Tuning a nanobody against a PhnB protein, round by round

The target is a PhnB protein from Rhodobacterales, annotated as a putative DNA-binding, 3-demethylubiquinone-9 3-methyltransferase domain protein.

Target sequence: MSIHPYIHFQDGRCREAMAFYAEVLGGTDLMLSRYAELPESPEAWKGSDRIMHARMRVGDGMLMGADDAPGAAGEPQQSVSIMHAPRDAEAGRRIFDRLSEEGSIVVPYGPTSWSPGFGMLRDRFGTHWMLSTTPAAEPPAAEPSSDSVEEAEAHPT

Starting nanobody, numbered sequentially: QVQLQESGGGLVQPGGSLRLSCAASGRIDSDDAASWFRQAPGKEREFVAVAIAGGIKTFYADSVQGRFTVSRDDAKNTVYLQMNSLKPEDTAVYYCAIFRLIRDGIGPGYWGQGTQVTVSA

A model of the two together, with the target as the first chain:
């Protein structure tokens, strides 16, 4: 069982936004369908570029989105952030800088006491992001090298 | 290939209700567009309702908005159309259709055989 974001874009920007996220986040298998492509669709939908449904894979997750139907309007995203965990702090910096282009920064990207790279932003499509790099795992202890060294030290010189 | 079979049609009085079912012989993917269409005698087939994203997003023709509800149960490979406050102008053969999402849009659809709905006093 898993949870995936489904973003409702304003002003018909789903195609542009999803293509941007695919580039920035390394998304694959981006699929988009327009309202106008539904066979025998309502006349009001014909000629519209609005996206009825979009999705792509990002890592082991999925990011989805849509525009409102032609002639309808939705509400902007509020009080929610999509969290993304880049593979390392440098990747996180690059993603943060790209997502924040023409957007606004809520928390500048940088190290914290619990993450080598953390930041919060609202991008130019109105999507709220939180980037939090996972700390590197500690290296394993020096076993069995330590045990071997103890046996070697017992060896009379 | 997926095969679709509608059921639940029949004769009903104006103001009445019917629930149509559409059984699919194979899996309905959450990305598929599960749709209902109808064709009245002497008219072109017209859009009624569609459910996408596993049923999270639904859209309706203006003529049925507020009266009809499309839903889907992907675990049972079934699509439903709840029709309330039926009117004589809702009389038609109702068709279920599943359209696959493909890389460059929506692929060819699978269509059912249709079920007759008749609304008369």
């Amino acid at each position: 069982m898993s949870i995936h974001p489904y973003i409702h874009f304003q002003d018909g920007r789903c195609r542009e936004a999803m293509a941007f996220y695919a580039e920035v986040l390394g998304g694959t298998d981006l699929m988009l369908s327009r309202y106008a492509e539904l066979p025998e669709s309502p006349e009001a939908w014909k000629g519209s570029d609005r996206i009825m449904h979009a999705r792509m894979r990002v890592g082991d997750g999925m990011l989805m989105g849509a525009d409102d139907a032609p002639g309808a309007a939705g509400e902007p995203q509020q009080s929610v952030s999509i969290m993304h965990a880049p593979r390392d702090a440098e990747a996180g910096r690059r993603i943060f800088d790209r997502l924040s282009e023409e957007g606004s920064i809520v928390v500048p990207y940088g190290p914290t006491s619990w993450s080598p790279g953390f930041g919060m932003l609202r991008d130019r499509f109105g999507t709220h992001w939180m980037l939090s790099t996972t700390p590197a795992a500690e290296p394993p202890a020096a076993e069995p090298s330590s045990d071997s060294v103890e046996e070697a030290e017992a060896h009379p010189t | 290939q997926v095969q679709l079979q509608e059921s639940g049609g029949g004769l009903v009085q104006p103001g009445g209700s019917l629930r149509l079912s559409c059984a699919a012989s194979g899996r309905i993917d959450s990305d598929d567009a599960a749709s209902w269409f109808r064709q009245a005698p002497g008219k072109e087939r017209e859009f009624v309702a569609v459910a996408i994203a596993g049923g999270i997003k639904t859209f309706y023709a203006d003529s049925v908005q507020g009266r009809f509800t499309v839903s889907r149960d992907d675990a049972k490979n079934t699509v439903y159309l709840q029709m309330n406050s039926l009117k004589p102008e809702d009389t038609a053969v109702y068709y279920c259709a599943i359209f696959r999402l493909i890389r460059d849009g929506i692929g060819p659809g699978y269509w059912g055989q249709g079920t007759q709905v008749t609304v008369s006093a």

All structures and outcomes here are computed rather than measured, with each change judged by how a structure prediction model rates the interface.

Q: The binder's CDR3 leucine 101 rests against Met31 and Ser33 on a target strand. What happens on changing leucine 101 to isoleucine?

A: Predicted binding is essentially unchanged, so the starting design remains the current lead. Ile101 keeps Ser33 but loses Met31, suggesting some tolerance for a similarly sized hydrophobic side chain.

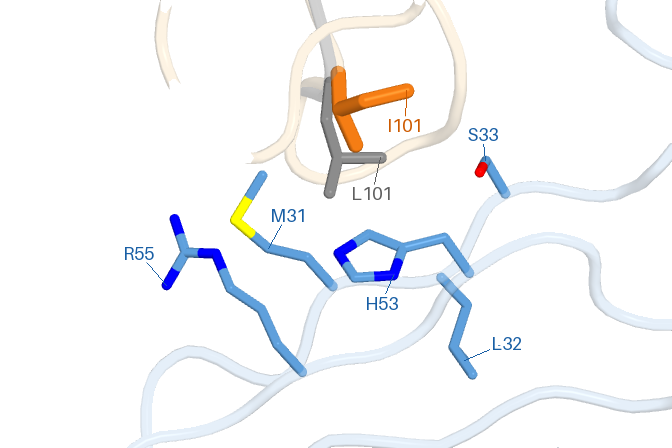
Leucine 101 to isoleucine beside Met31, Ser33 and His53, with the old side chain gray, the new one orange and target residues blue. In every panel, a dashed line is a polar contact in that particular model; a bond that most other predictions lack is treated as absent in the text.

Q: CDR3 phenylalanine 99 lies against target loop residues Leu38 and Pro39. What about phenylalanine 99 to leucine?

A: Predicted affinity stays about level, and the change is dropped. Leu99 reaches only Pro39, while the binder's Gly105 gains backbone hydrogen bonds to target Leu32 and Ser33, perhaps compensating.

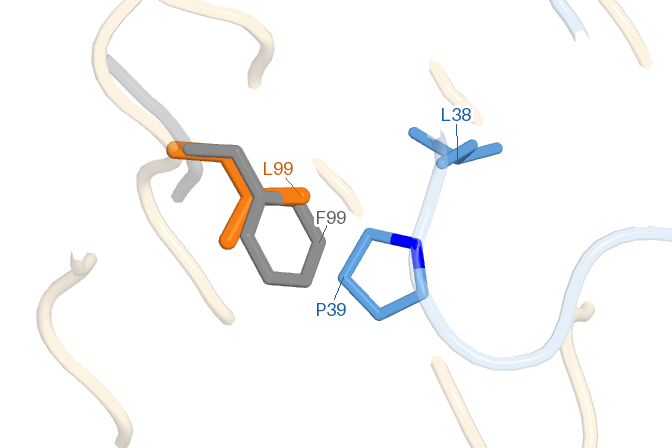
Phenylalanine 99 to leucine, with target Leu38 and Pro39.

Q: CDR3 arginine 103 only grazes the target's Leu30 and Met31. How does arginine 103 to asparagine fare?

A: The modelled interaction gets stronger, making this the current lead. Asn103 sits against Met31 and hydrogen-bonds to the target's Leu32 backbone. Nearby, binder Ile102 gains a backbone hydrogen bond to target Ser33, and binder Asp104 a salt bridge to target Arg15. A short amide seems well suited to fastening the loop along this strand.

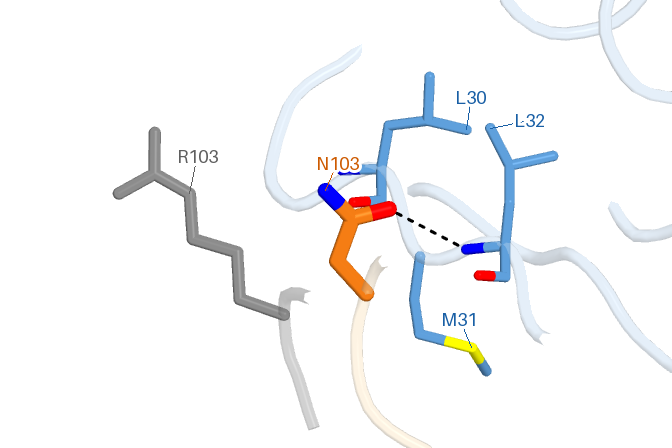
Arginine 103 to asparagine, with target Leu30, Met31 and Leu32.

Q: Binder Phe99 touches target Leu38 and Pro39, while Leu101 now meets target Met31, Ser33, Met52 and His53. What if we pair phenylalanine 99 to leucine with leucine 101 to threonine?

A: Predicted binding is much weaker, and neither is kept. The model cannot place the nanobody reliably. Leu99 was tolerated earlier, which casts suspicion on the small, polar threonine, though it is not tested alone.

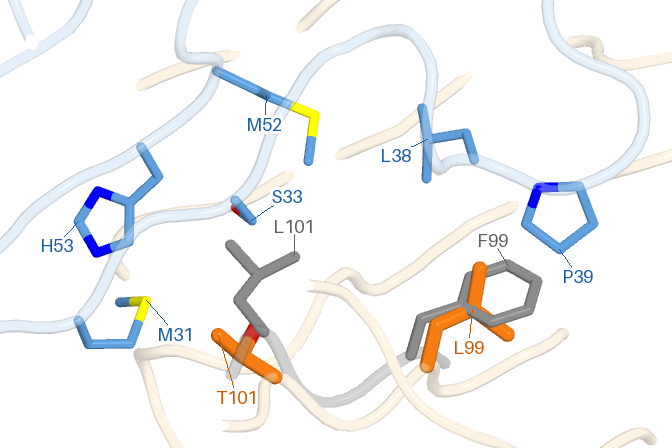
Phenylalanine 99 to leucine and leucine 101 to threonine, with target Met31, Leu38, Pro39 and Met52.

Q: CDR1 aspartate 31 forms a salt bridge with the target's Arg55. What does aspartate 31 to alanine do?

A: Predicted affinity decreases, so the aspartate stays. Ala31 makes no lasting contact, and the lost charge pairing is the likely cause.

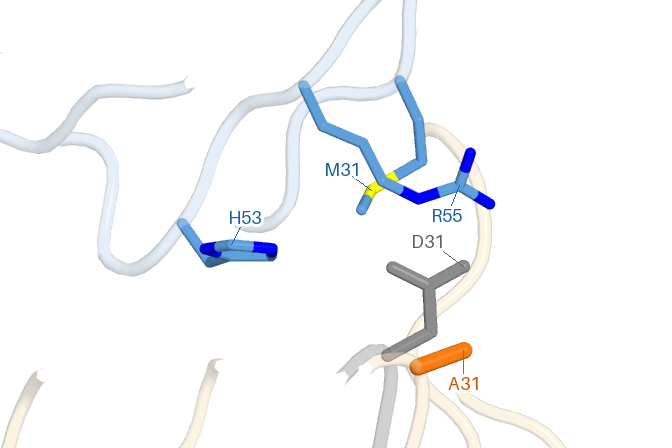
Aspartate 31 to alanine, with target Met31, His53 and Arg55.

Q: In CDR2, Ala53 touches target Tyr6, and Phe59 meets target Tyr35, Trp45 and Ala69. What follows from alanine 53 to isoleucine plus phenylalanine 59 to arginine?

A: The pair is predicted to weaken binding sharply and is discarded. No trustworthy binding pose emerges. Isoleucine may crowd its site, or arginine may suit the aromatic patch poorly; this round cannot separate them.

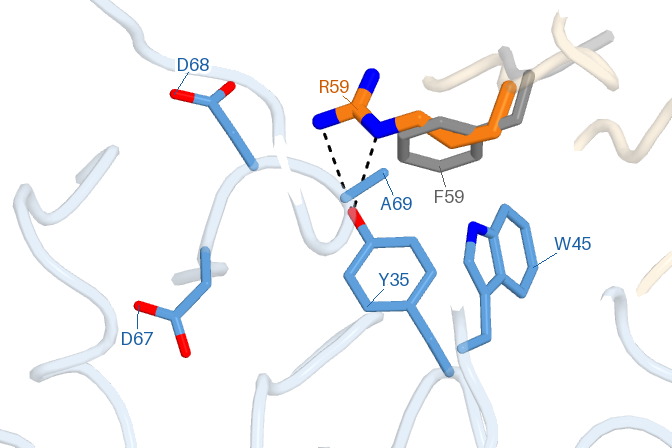
Phenylalanine 59 to arginine, with target Tyr35, Trp45 and Ala69.

Q: CDR2 Lys57 lies against target Tyr6 and Ala66, and binder Asn103 holds target Met31 and Leu32. How about lysine 57 to proline with asparagine 103 to phenylalanine?

A: Predicted binding is reduced, and the current lead stands. Pro57 retains only Tyr6. Phe103, whose side chain lacks a hydrogen-bond donor, shifts to target Leu30 and loses the Leu32 bond. Either change could be responsible.

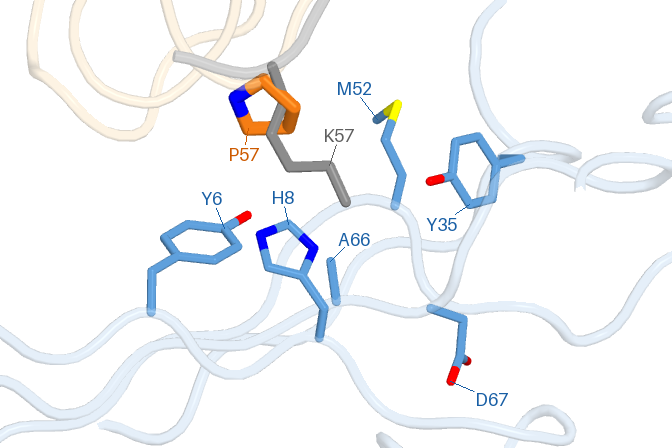
Lysine 57 to proline, with target Tyr6 and Ala66.

Q: CDR3 isoleucine 102 hydrogen-bonds through its backbone to target Ser33. What comes of isoleucine 102 to serine?

A: The modelled interaction gets weaker, so isoleucine remains. Ser102 just brushes target Met31, while binder Asn103 and Asp104 lose their bonds to target Leu32 and Arg15. The branched side chain may help hold the loop in shape.

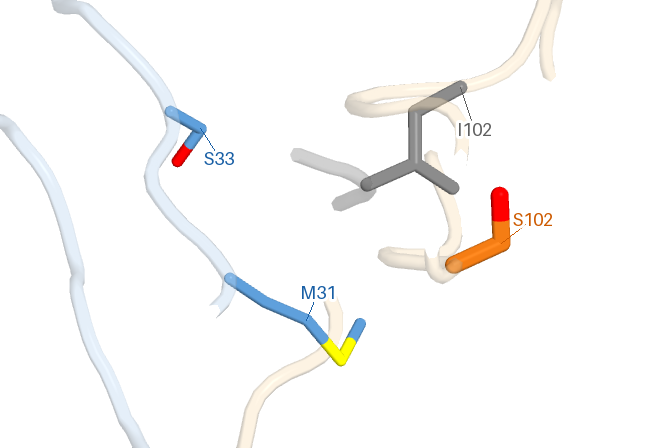
Isoleucine 102 to serine, with target Met31 and Ser33.

Q: Binder Asn103 engages target Met31 and Leu32, and CDR3 Ile106 touches target Glu37 and Leu38. What about asparagine 103 to phenylalanine alongside isoleucine 106 to valine?

A: Predicted affinity decreases steeply, and both are set aside. Phe103 again moves to target Leu30, Val106 keeps only Glu37, and the loop loses backbone hydrogen bonds to target Ser33 and Glu37. Phe103 recurs in weaker predictions, but always with another change.

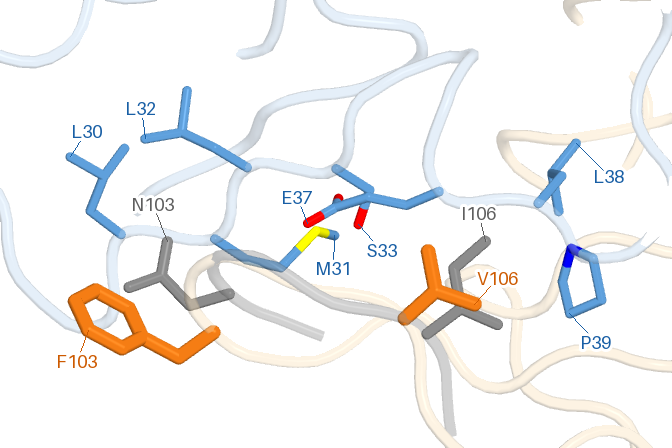
Asparagine 103 to phenylalanine and isoleucine 106 to valine, with target Leu30, Leu32, Glu37 and Leu38.

Q: Binder Lys57 contacts Tyr6 and Ala66, both on target strands. What happens with lysine 57 to arginine?

A: Predicted binding is improved, and this becomes the current lead. Arg57 keeps those contacts and adds hydrogen bonds to target Tyr35 and the backbones of Met52 and Asp67. The charge is the same, so the gain probably comes from the guanidinium group's ability to donate hydrogen bonds in several directions.

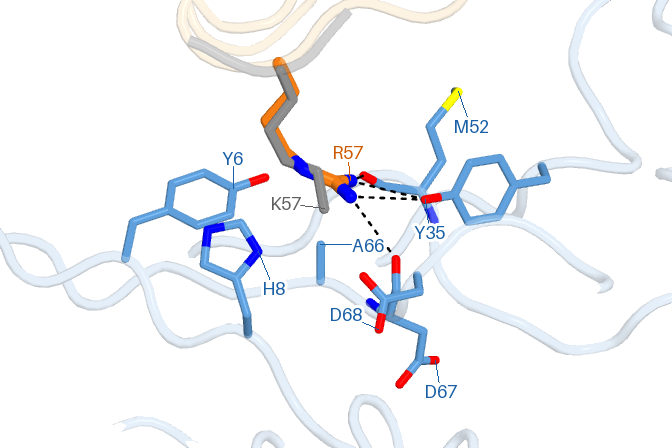
Lysine 57 to arginine, with target Tyr6, Tyr35, Met52, Ala66 and Asp67.

Q: CDR3 Asp104 pairs with target Arg15 and bonds backbone to backbone with Leu32, but sits near the like-charged Glu37. How does aspartate 104 to phenylalanine turn out?

A: Predicted binding is far weaker, so Asp104 stays. Phe104 only skims Leu32 and Glu37, and binder Asn103 loses its hold too. The salt bridge and loop geometry apparently outweigh any repulsion.

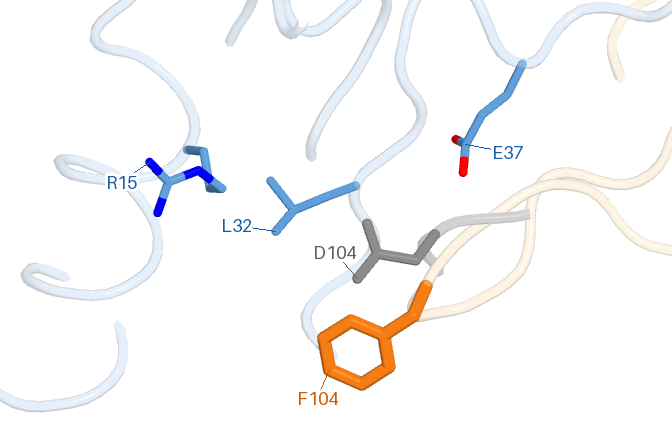
Aspartate 104 to phenylalanine, with target Arg15, Leu32 and Glu37.

Q: CDR1 Asp32 has no consistent target contact, while binder Asn103 bonds to target Leu32. What if we combine aspartate 32 to tyrosine with asparagine 103 to arginine?

A: Together they are predicted to weaken binding and are not kept. Tyr32 finds no steady partner. Arg103 trades the Leu32 bond for a salt bridge with target Asp29 and a hydrogen bond to Leu30's backbone. That fits the earlier preference for asparagine, though tyrosine may contribute.

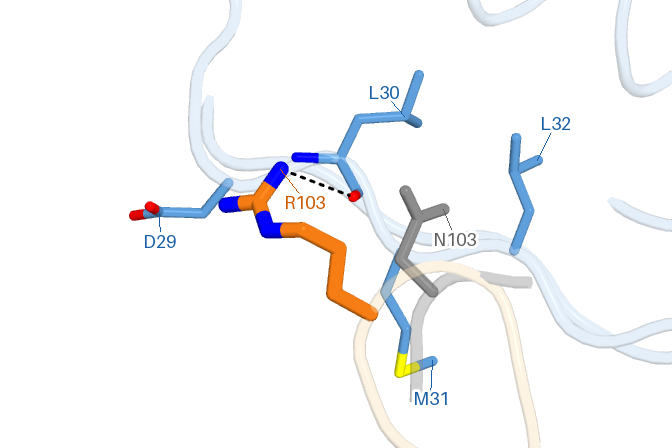
Asparagine 103 to arginine, with target Asp29, Leu30, Met31 and Leu32.

Q: Binder Leu101 now touches target Met31, Ser33 and Met52. What does leucine 101 to alanine do?

A: The modelled interaction gets weaker, and leucine is retained. Ala101 reaches only Met31, and binder Asn103 and Asp104 lose their hydrogen bonds to target Leu32. Some bulk here seems to support the neighboring loop.

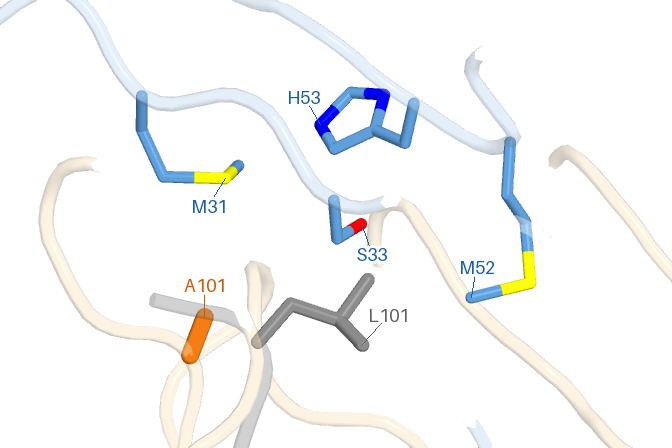
Leucine 101 to alanine, with target Met31, Ser33 and Met52.

Q: Binder Leu101 has those same contacts, and Asp104 engages target Arg15 and Leu32. How about leucine 101 to tyrosine with aspartate 104 to tryptophan?

A: Predicted binding is greatly reduced, leaving the current lead in place. Tyr101 lies along target Met31 to Ser33 and hydrogen-bonds to Leu32's backbone. Trp104 touches Arg15 and Leu32, but the salt bridge and the binder's Asn103 contacts vanish. This echoes Phe104, although tyrosine's share is unknown.

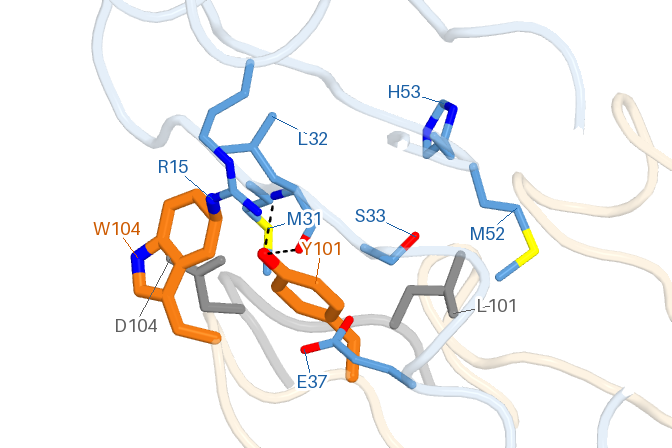
Leucine 101 to tyrosine and aspartate 104 to tryptophan, with target Arg15, Met31, Leu32 and Ser33.

Q: Binder Asp31 pairs with target Arg55, and Arg57 bonds to target Tyr35, Met52 and Asp67. What follows from aspartate 31 to glutamate plus arginine 57 to threonine?

A: Predicted affinity decreases, and neither carries forward. Glu31 preserves the salt bridge, whereas Thr57 loses the hydrogen bonds and hardly reaches target Tyr6. The short threonine is the likelier cause.

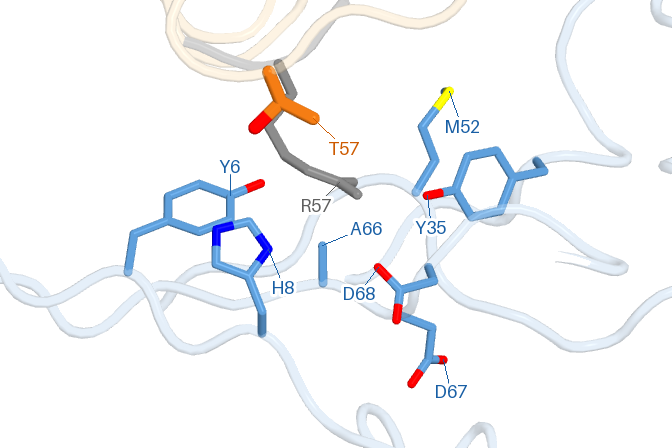
Arginine 57 to threonine, with target Tyr6, Tyr35, Met52 and Asp67.

Q: In CDR3, Ile106 now touches target Glu37 and Pro39, while Pro108 makes no regular contact. What about isoleucine 106 to valine with proline 108 to glycine?

A: Predicted binding is stronger, and both are kept. Val106 touches only Glu37, and Gly108 stays clear of the target, so their own contacts don't explain the gain. Elsewhere, binder Asp104 adds a salt bridge to target Arg34 and Phe59 reaches target Met52, while Leu101 loses contacts. A more flexible loop may settle differently, but neither change can be credited alone.

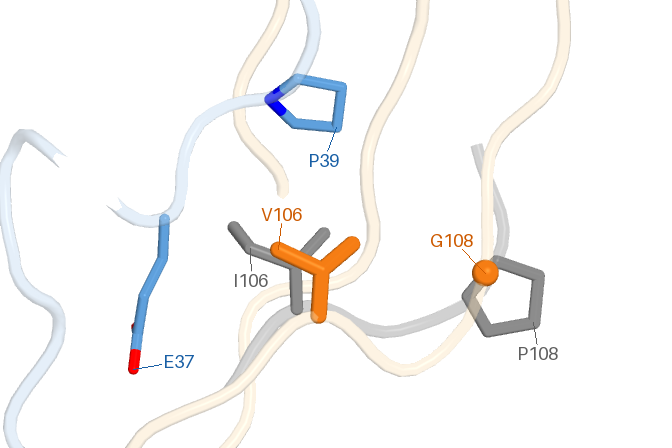
Isoleucine 106 to valine and proline 108 to glycine, with target Glu37 and Pro39.

That design is the best overall, carrying Arg57, Asn103, Val106 and Gly108. Its modelled interface is confident, and predicted binding is far stronger than at the start.

Final sequence: QVQLQESGGGLVQPGGSLRLSCAASGRIDSDDAASWFRQAPGKEREFVAVAIAGGIRTFYADSVQGRFTVSRDDAKNTVYLQMNSLKPEDTAVYYCAIFRLINDGVGGGYWGQGTQVTVSA

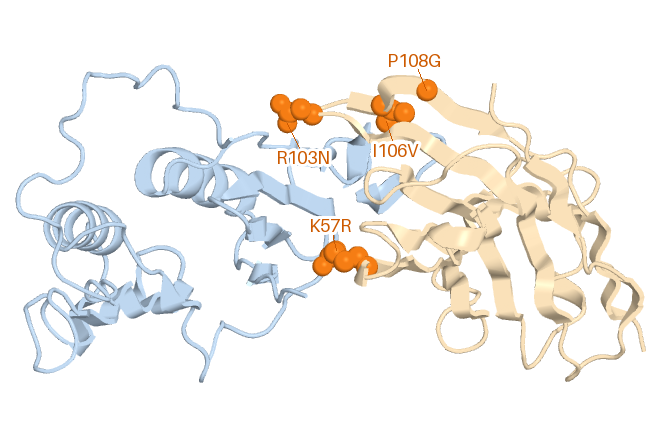
The final complex, with the target pale blue, the binder pale orange and side chains that differ from the start as orange spheres.

So what does this target want? The predictions favor a CDR3 fastened along the target strand from Met31 to Arg34, with a short amide at binder position 103 bonding to Leu32's backbone and an acid at 104 facing Arg15 and Arg34. Medium-sized hydrophobic residues at 101 and 102 appear to support that loop, and valine at 106 is favored when paired with glycine at 108.

Elsewhere on the binder, they favor arginine at 57, reaching target Tyr35 and the nearby backbone, and an acid at 31 opposite target Arg55. The binder's Phe59 against target Tyr35 and Trp45, and its framework Arg45 paired with target Glu40, also persist, though neither is tested alone.

The predictions argue against shrinking binder positions 57, 101 or 102, removing the charge at 31, or putting long or aromatic side chains at 103 and 104, where new contacts tend to come at the cost of the hold on the target strand.